Target, kynureninase from an Acidimicrobiaceae bacterium: MLLDAGMERVYEKSVALSERFIQLSDQQLTTLGFDVRSPRNSDQRGSHVALFHPYAQAVGLALINEQAVIPDFRPPDLLRFGFAPLYTSFADVDATVDRIVDVVEGGGIDRWRDENPLVP

Starting binder, a 94-residue minibinder: GFKYKNYNYGKFVKIGDYEIKGVDVLDGKGTILDFDYRKVSDKNKIIFAAQIEVDENDNIISAYKTPKASMINVKKISKEEAEELLEVLKEFLQ

The predicted pose of the binder on its target:
Amino acid sequence: MLLDAGMERVYEKSVALSERFIQLSDQQLTTLGFDVRSPRNSDQRGSHVALFHPYAQAVGLALINEQAVIPDFRPPDLLRFGFAPLYTSFADVDATVDRIVDVVEGGGIDRWRDENPLVP
Amino acid sequence: GFKYKNYNYGKFVKIGDYEIKGVDVLDGKGTILDFDYRKVSDKNKIIFAAQIEVDENDNIISAYKTPKASMINVKKISKEEAEELLEVLKEFLQ
Repeated sequence: MLLDAGMERVYEKSVALSERFIQLSDQQLTTLGFDVRSPRNSDQRGSHVALFHPYAQAVGLALINEQAVIPDFRPPDLLRFGFAPLYTSFADVDATVDRIVDVVEGGGIDRWRDENPLVP
Repeated sequence: GFKYKNYNYGKFVKIGDYEIKGVDVLDGKGTILDFDYRKVSDKNKIIFAAQIEVDENDNIISAYKTPKASMINVKKISKEEAEELLEVLKEFLQ
């Protein structure tokens, strides 16, 4: 059915968006302290990609307040990024990675790391 | 272990006293179960972003929640509630 083929293409784009985000994260974010925690095999994960950072909360606050990027904070130390295939271009994925880089290289962690420290 | 199950991330599934959605299986020190949940009994239907990390024997290493979209109200999940949620997650991922 035509609807079945359409859903397959939507799923294929969803996988491609997350794979591009993972690839760019590996290339540009690892040296900034990020680590991909989602399985690399797309069959073992959903459409979101989880990034570890020891200052994930500060990065998230900086992204929300300074870059208009709204990551999904997963306590205590993960930021999760989702790219809806119906509304997201590959250029949007690239821009998201650029904004993460800008926040970290621009000192965003220092600006935000004391706003809400985690309590053991 | 736990294996990811493809599902509709936007739809809550009721299992026992909880409604669950968005279950991901992530790599940490052990296995991280990352999900949203709310209690059936909660009249306000507060949605929590939550993570439960387990070791290779399904012992709970840590369990955290925050009201969804909040970054300032991180709380530990009690051991009793985390154990209940772990059983719910096992059923969800069957």

The target site combines loops carrying Asp35 to Pro39 and Asp43 to Gly46, a patch formed by Phe73, Arg74, Pro75 and Arg80, and a helical surface bearing Gln57, Gly60, Leu61 and Ile64. The binder meets it with strands and loops. All structures and outcomes here are a model's predictions, plausible but untested by experiment.

Each variant changes the incumbent, the best design so far, and is compared with it.

## Variant 1

Problem: Should Tyr9Asn, Asp24Ser, Ala49Leu and Lys65Arg go into affinity maturation together?

Solution: No; predicted binding falls sharply. In the incumbent, Asp24 forms a salt bridge with target Arg80, while the other positions only graze the target. The variant has no reliable docking arrangement, and no single change can be blamed.

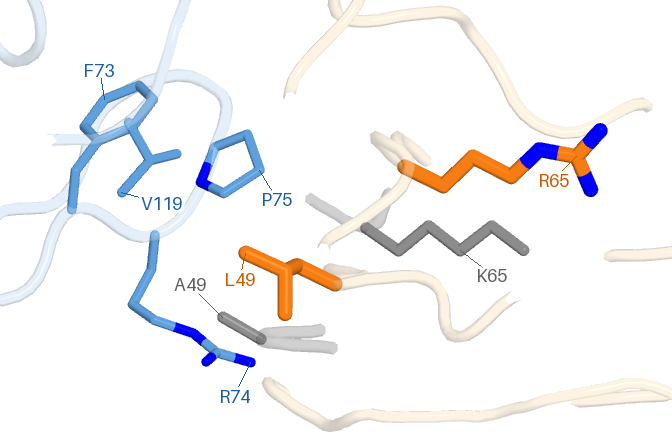
Ala49Leu and Lys65Arg near target Phe73, Arg74 and Pro75, with old side chains gray, new ones orange and target residues blue. The close-ups each come from a single predicted structure, whose polar contacts are dashed; some don't hold up in repeat predictions, and the text doesn't count them.

## Variant 2

Problem: Your budget covers only improvements. Does Ile72Leu qualify?

Solution: It qualifies; predicted binding rises. This loop residue already rests against target Asn116. Leucine keeps that contact, adds a backbone hydrogen bond to it and reaches target Leu61. Branching farther from the backbone probably suits this hydrophobic neighbor. Leu72 is carried forward.

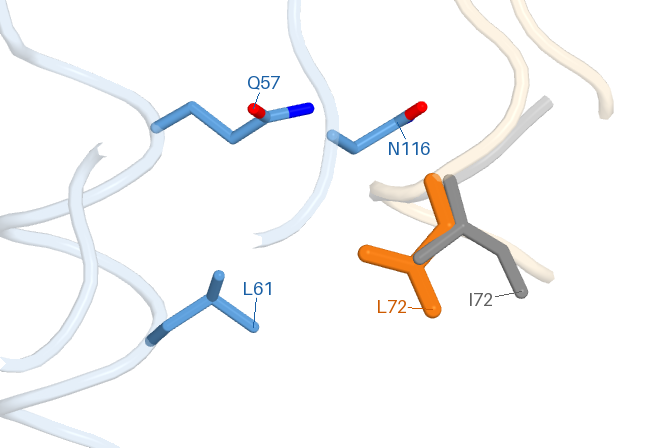
Ile72Leu beside target Gln57, Leu61 and Asn116.

## Variant 3

Problem: Imagine the incumbent with only Ala50His. How would its affinity compare?

Solution: Predicted affinity is far lower, with no convincing pose. Binder Ala50, on strand 5, scarcely meets target Arg74, so lost contacts explain little. A bulky ring may disturb the binder's own packing.

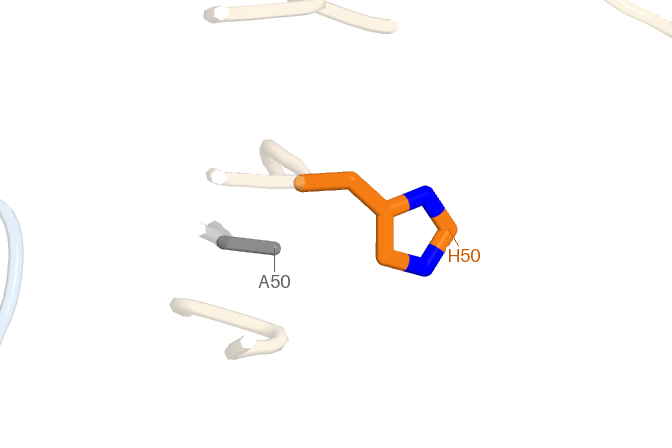
Ala50His, with no target residue close enough to draw.

## Variant 4

Problem: Keep, cut or indifferent: Val25Ile, Asp27Arg, Gln51Asn and Lys68Glu together?

Solution: Keep; modelled binding improves. On strand 3, Ile25 remains peripheral, while Arg27 preserves the backbone hydrogen bond with target Arg37 and adds packing against it. Asn51 trades packing on target Pro75 and Leu78 for a hydrogen bond to Pro75's backbone. Glu68 has no steady contact, but removes a positive charge near target Arg74. The credit cannot be divided, and all four changes enter the incumbent.

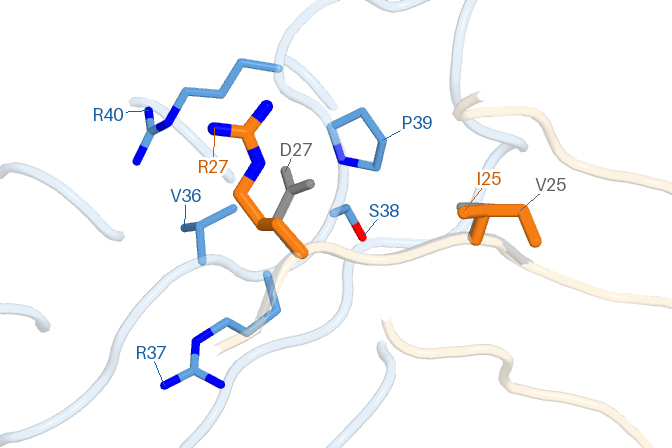
Asp27Arg and Val25Ile along target Val36 to Arg40.

## Variant 5

Problem: Do Arg27Leu, Asn51Gln, Lys65Phe and Thr66Ala together belong in affinity maturation?

Solution: No; they are predicted to undermine binding severely, and no dependable pose emerges. The set replaces side chains that engage target Arg37 (Arg27) and Pro75 (Asn51 and Thr66), so several supports may fail together.

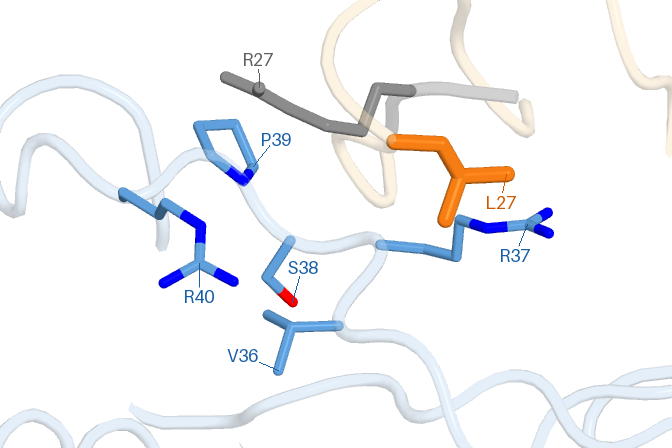
Arg27Leu overlaid on the earlier pose, beside target Val36 to Arg40.

## Variant 6

Problem: If only gains are funded, does Tyr64Leu make the list?

Solution: It doesn't; computed binding is flat. On binder strand 6, either side chain lies against target Pro75 and Pro76. These prolines seem to need a nonpolar partner, which need not be aromatic. Tyr64 stays.

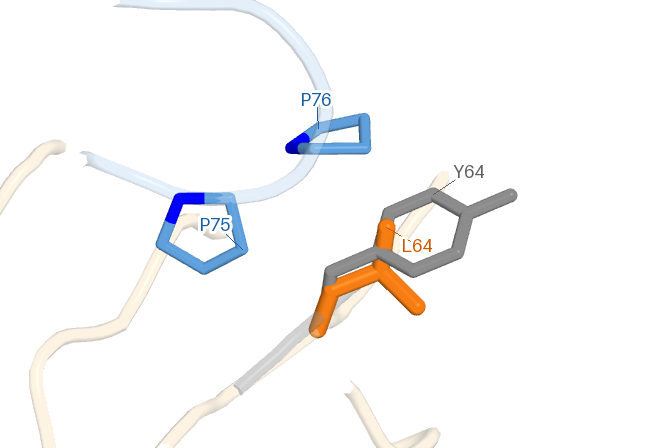
Tyr64Leu against target Pro75 and Pro76.

## Variant 7

Problem: Suppose the only change is Tyr4Met. What happens to affinity?

Solution: It is predicted to drop steeply. From its loop, Tyr4 contacts target Pro39 and Gln44; methionine retains only Gln44. Although Arg27 gains a backbone hydrogen bond to target Arg37, Phe35 loses its own to target Arg74, and Thr66 leaves target Pro75. Tyrosine may help seat the whole binder.

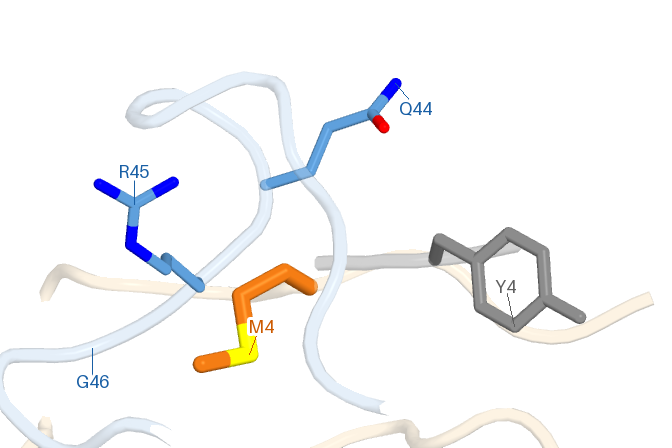
Tyr4Met near target Gln44, Arg45 and Gly46, with the old binder overlaid on the new pose.

## Variant 8

Problem: What is your call on Met71Trp: keep, cut or indifferent?

Solution: Indifferent; expected binding hardly moves. Both loop residues make a backbone hydrogen bond to target Gln57 and nestle against target Gly60, Leu61, Ile64, Pro71 and Phe73. This hydrophobic surface accepts the larger ring but offers it no new partners, while Leu26 loses contact with target Ser38. Met71 stays.

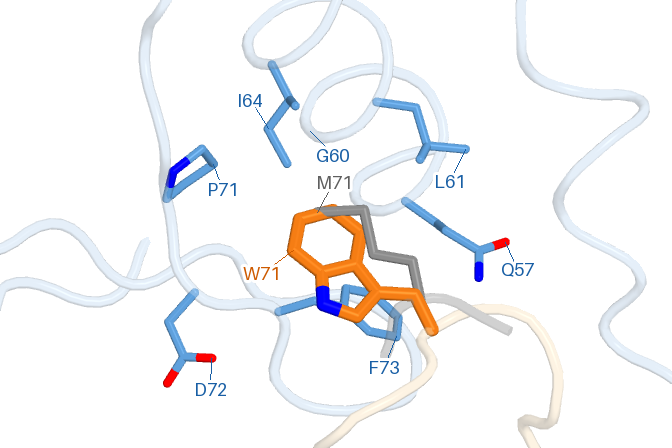
Met71Trp among target Gln57, Gly60, Leu61, Ile64, Pro71 and Phe73.

## Variant 9

Problem: Should Asp24Asn advance to affinity maturation?

Solution: Yes; it is predicted to boost binding. This strand 3 residue gives up its salt bridge with target Arg80 and now only brushes Arg80 and Gly46. The contacts do not explain the gain, though a neutral amide may cost less to shield from water. Asn24 joins the incumbent.

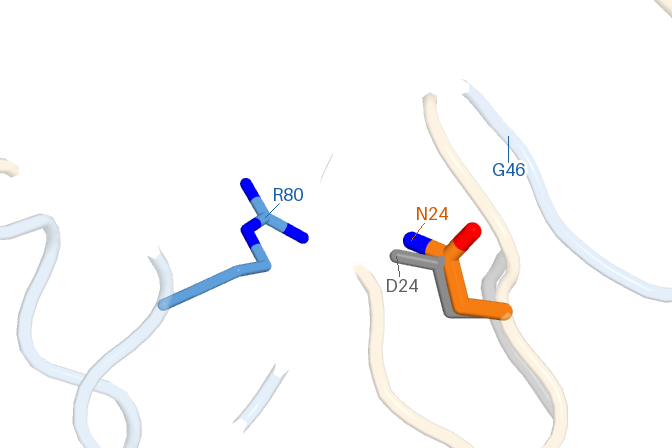
Asp24Asn near target Gly46 and Arg80.

## Variant 10

Problem: You can pay only for tighter binders. Is Arg27Gln one?

Solution: No; predicted binding goes down. In the current incumbent, Arg27 forms a salt bridge with target Asp35, hydrogen-bonds to target Val36's backbone and lies along target Arg37 despite their like charges. Glutamine keeps only the backbone pairing with Arg37. Arginine's reach and charge probably matter, and a new contact between binder Lys76 and target Pro120 does not compensate.

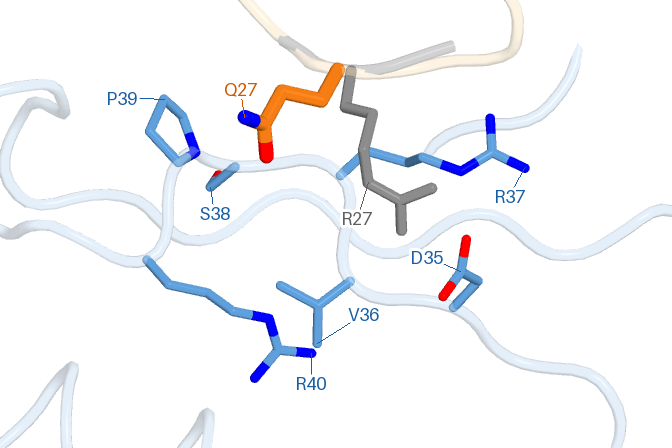
Arg27Gln beside target Asp35, Val36 and Arg37.

## Variant 11

Problem: Picture a binder carrying Ile25Met, Leu26Lys, Arg27Tyr and Ala49Met. How does its affinity compare?

Solution: It is computed to be much lower, without a trustworthy pose. Lysine puts a positive charge where Leu26 fits against target Arg37, Ser38 and Ala50, and tyrosine cannot replace Arg27's salt bridge. Either could hurt, but neither is isolated.

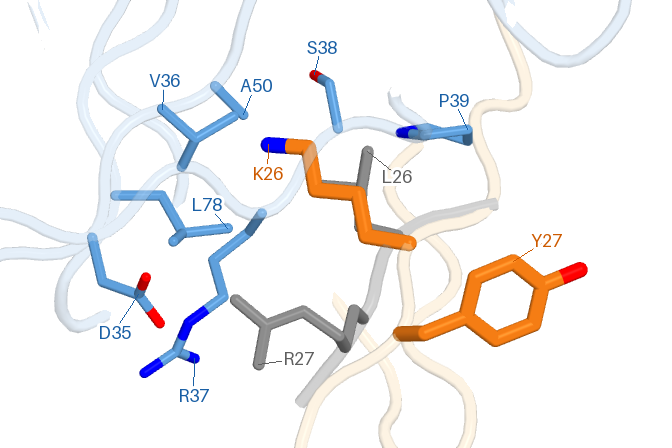
Leu26Lys and Arg27Tyr overlaid on the earlier pose, near target Asp35, Arg37, Ser38 and Ala50.

## Variant 12

Problem: Would you keep Ile25Tyr, cut it or shrug?

Solution: Cut it; modelled binding worsens greatly, and the docking becomes uncertain. Ile25 only skims target Pro39, so its contacts offer little explanation. Strand 3 accommodates valine or isoleucine here but may lack room for a ring.

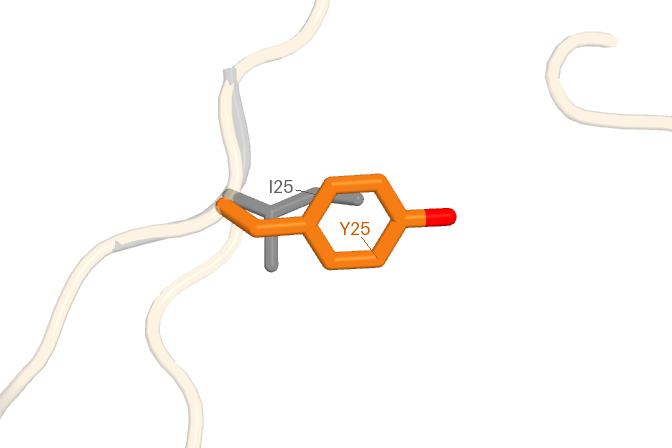
Ile25Tyr overlaid on the earlier pose, with no target residue near enough to show.

## Variant 13

Problem: Is the set Asn24Lys, Gly28Tyr, Asp36Trp and Lys65Tyr worth taking into maturation?

Solution: No; predicted binding suffers badly, and the binder finds no credible placement. Tryptophan removes the salt bridge from Asp36, on strand 4, to target Arg74, while Lys24 would bring positive charge toward target Arg80. Both seem ill suited to this basic patch, though the other changes may contribute.

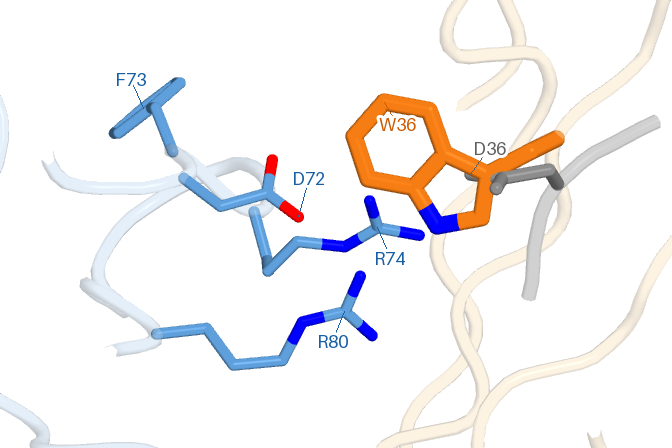
Asp36Trp overlaid on the earlier pose, near target Phe73, Arg74 and Arg80.

## Variant 14

Problem: On a budget reserved for improvements, does Ala49Met earn a place?

Solution: It doesn't; expected binding declines. Ala49, on strand 5, lightly touches target Phe73, Arg74 and Pro75. Methionine presses against Arg74, and binder Met71 gains packing on target Gln57. Added contact does not explain a loss, but the longer side chain may crowd an arginine already held by binder Asp34 and Asp36.

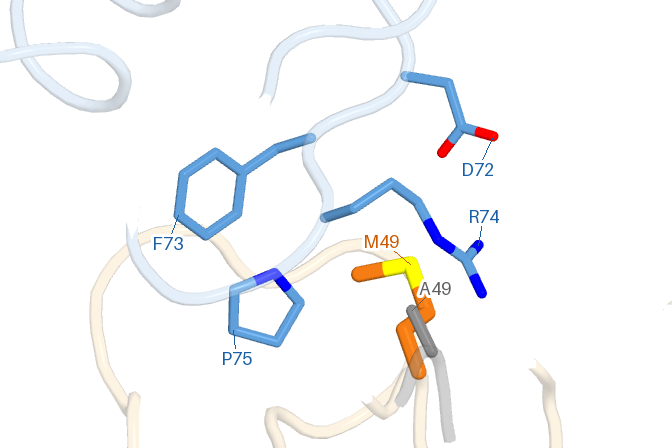
Ala49Met beside target Phe73, Arg74 and Pro75.

## Variant 15

Problem: Take the incumbent with Ile25Leu, Phe35Tyr, Asn51Arg and Tyr64Phe. Where does affinity land?

Solution: Far lower, by prediction, with no well-defined complex. Asn51 hydrogen-bonds to target Pro75's backbone, and a long, positive replacement might fit poorly near target Arg74. The other changes look conservative but cannot be cleared.

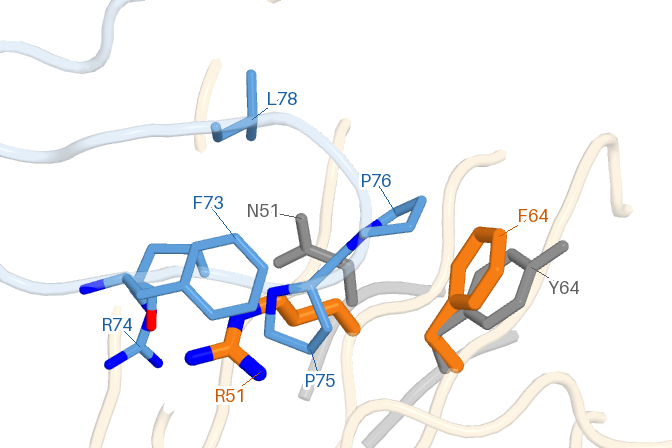
Asn51Arg and Tyr64Phe overlaid on the earlier pose, near target Arg74, Pro75, Pro76 and Leu78.

## Variant 16

Problem: Keep, cut or indifferent on Gly28Pro?

Solution: Cut; predicted binding deteriorates sharply, leaving no reliable pose. Gly28 makes only glancing contact with target Arg37, but it begins the loop after Arg27. Proline restricts backbone angles and may distort that turn.

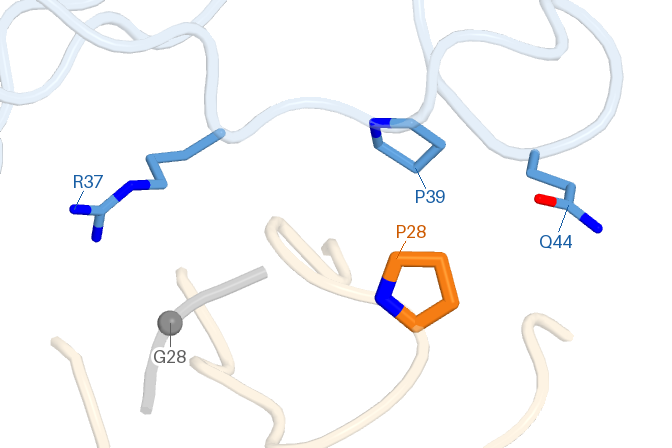
Gly28Pro overlaid on the earlier pose, near target Arg37, Pro39 and Gln44.

## Variant 17

Problem: Should Tyr4Phe, Arg27His, Gly28Asp and Phe35Tyr enter maturation as a group?

Solution: No; computed binding is much weaker, and the binder's position is unresolved. The set removes Arg27's long cationic side chain, Gly28's flexibility and the hydroxyl of Tyr4, which now hydrogen-bonds to target Gly46's backbone. Their separate costs cannot be read from this variant.

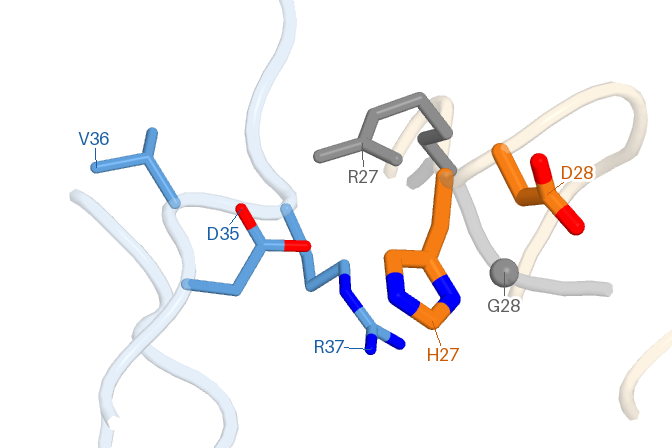
Arg27His and Gly28Asp overlaid on the earlier pose, beside target Asp35, Val36 and Arg37.

## Variant 18

Problem: With funds only for gains, does Tyr4Phe alone qualify?

Solution: It doesn't; predicted binding falls. Tyr4 lies across target Gln44, Arg45 and Gly46 and hydrogen-bonds to Gly46's backbone. Phenylalanine keeps only the Gln44 contact, and binder Arg27 loses its links to target Asp35 and Val36. Since methionine also fares poorly, the hydroxyl-bearing ring appears to be the anchor.

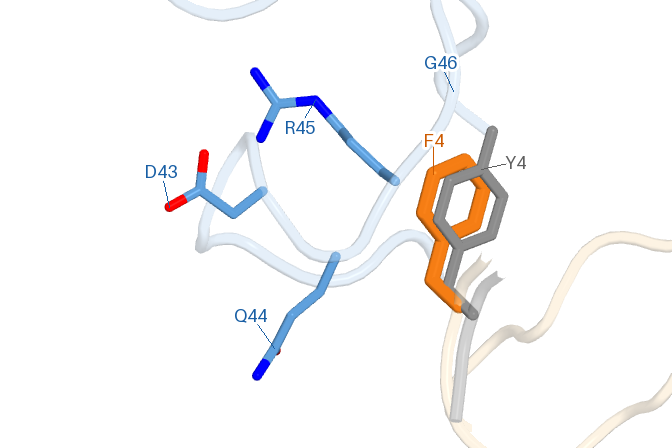
Tyr4Phe near target Gln44, Arg45 and Gly46.

## What the target wants

The best design is variant 9, which carries Asp24Asn, Val25Ile, Asp27Arg, Gln51Asn, Lys68Glu and Ile72Leu. It has a confidently modelled interface and is predicted to bind far better than the start.

Final binder: GFKYKNYNYGKFVKIGDYEIKGVNILRGKGTILDFDYRKVSDKNKIIFAANIEVDENDNIISAYKTPEASMLNVKKISKEEAEELLEVLKEFLQ

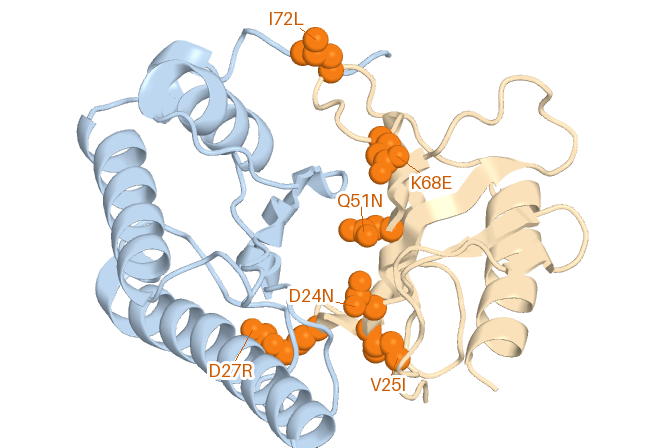
The final complex, with the target pale blue, the binder pale orange and side chains that differ from the start as orange spheres.

Along the target's loops, the predictions favor tyrosine at binder position 4, reaching Gly46, and arginine at 27, pairing with Asp35. Binder Leu26 packs nearby. Target Arg74 and Arg80 are met by the binder's acidic Asp34, with Asp36 also holding Arg74, although neutral asparagine is preferred to aspartate at position 24.

Around target Pro75, the favored design uses Asn51 for a hydrogen bond and Tyr64, Thr66 and Val74 for packing, with leucine serving about equally at 64. The target's helical surface suits a large hydrophobic residue at binder position 71, either methionine or tryptophan, and leucine at 72.

The predictions discourage added bulk at binder positions 49 and 50, tyrosine at 25, proline at 28, and trading away Tyr4 or Arg27. Even positions that hardly reach the target can leave little freedom for change.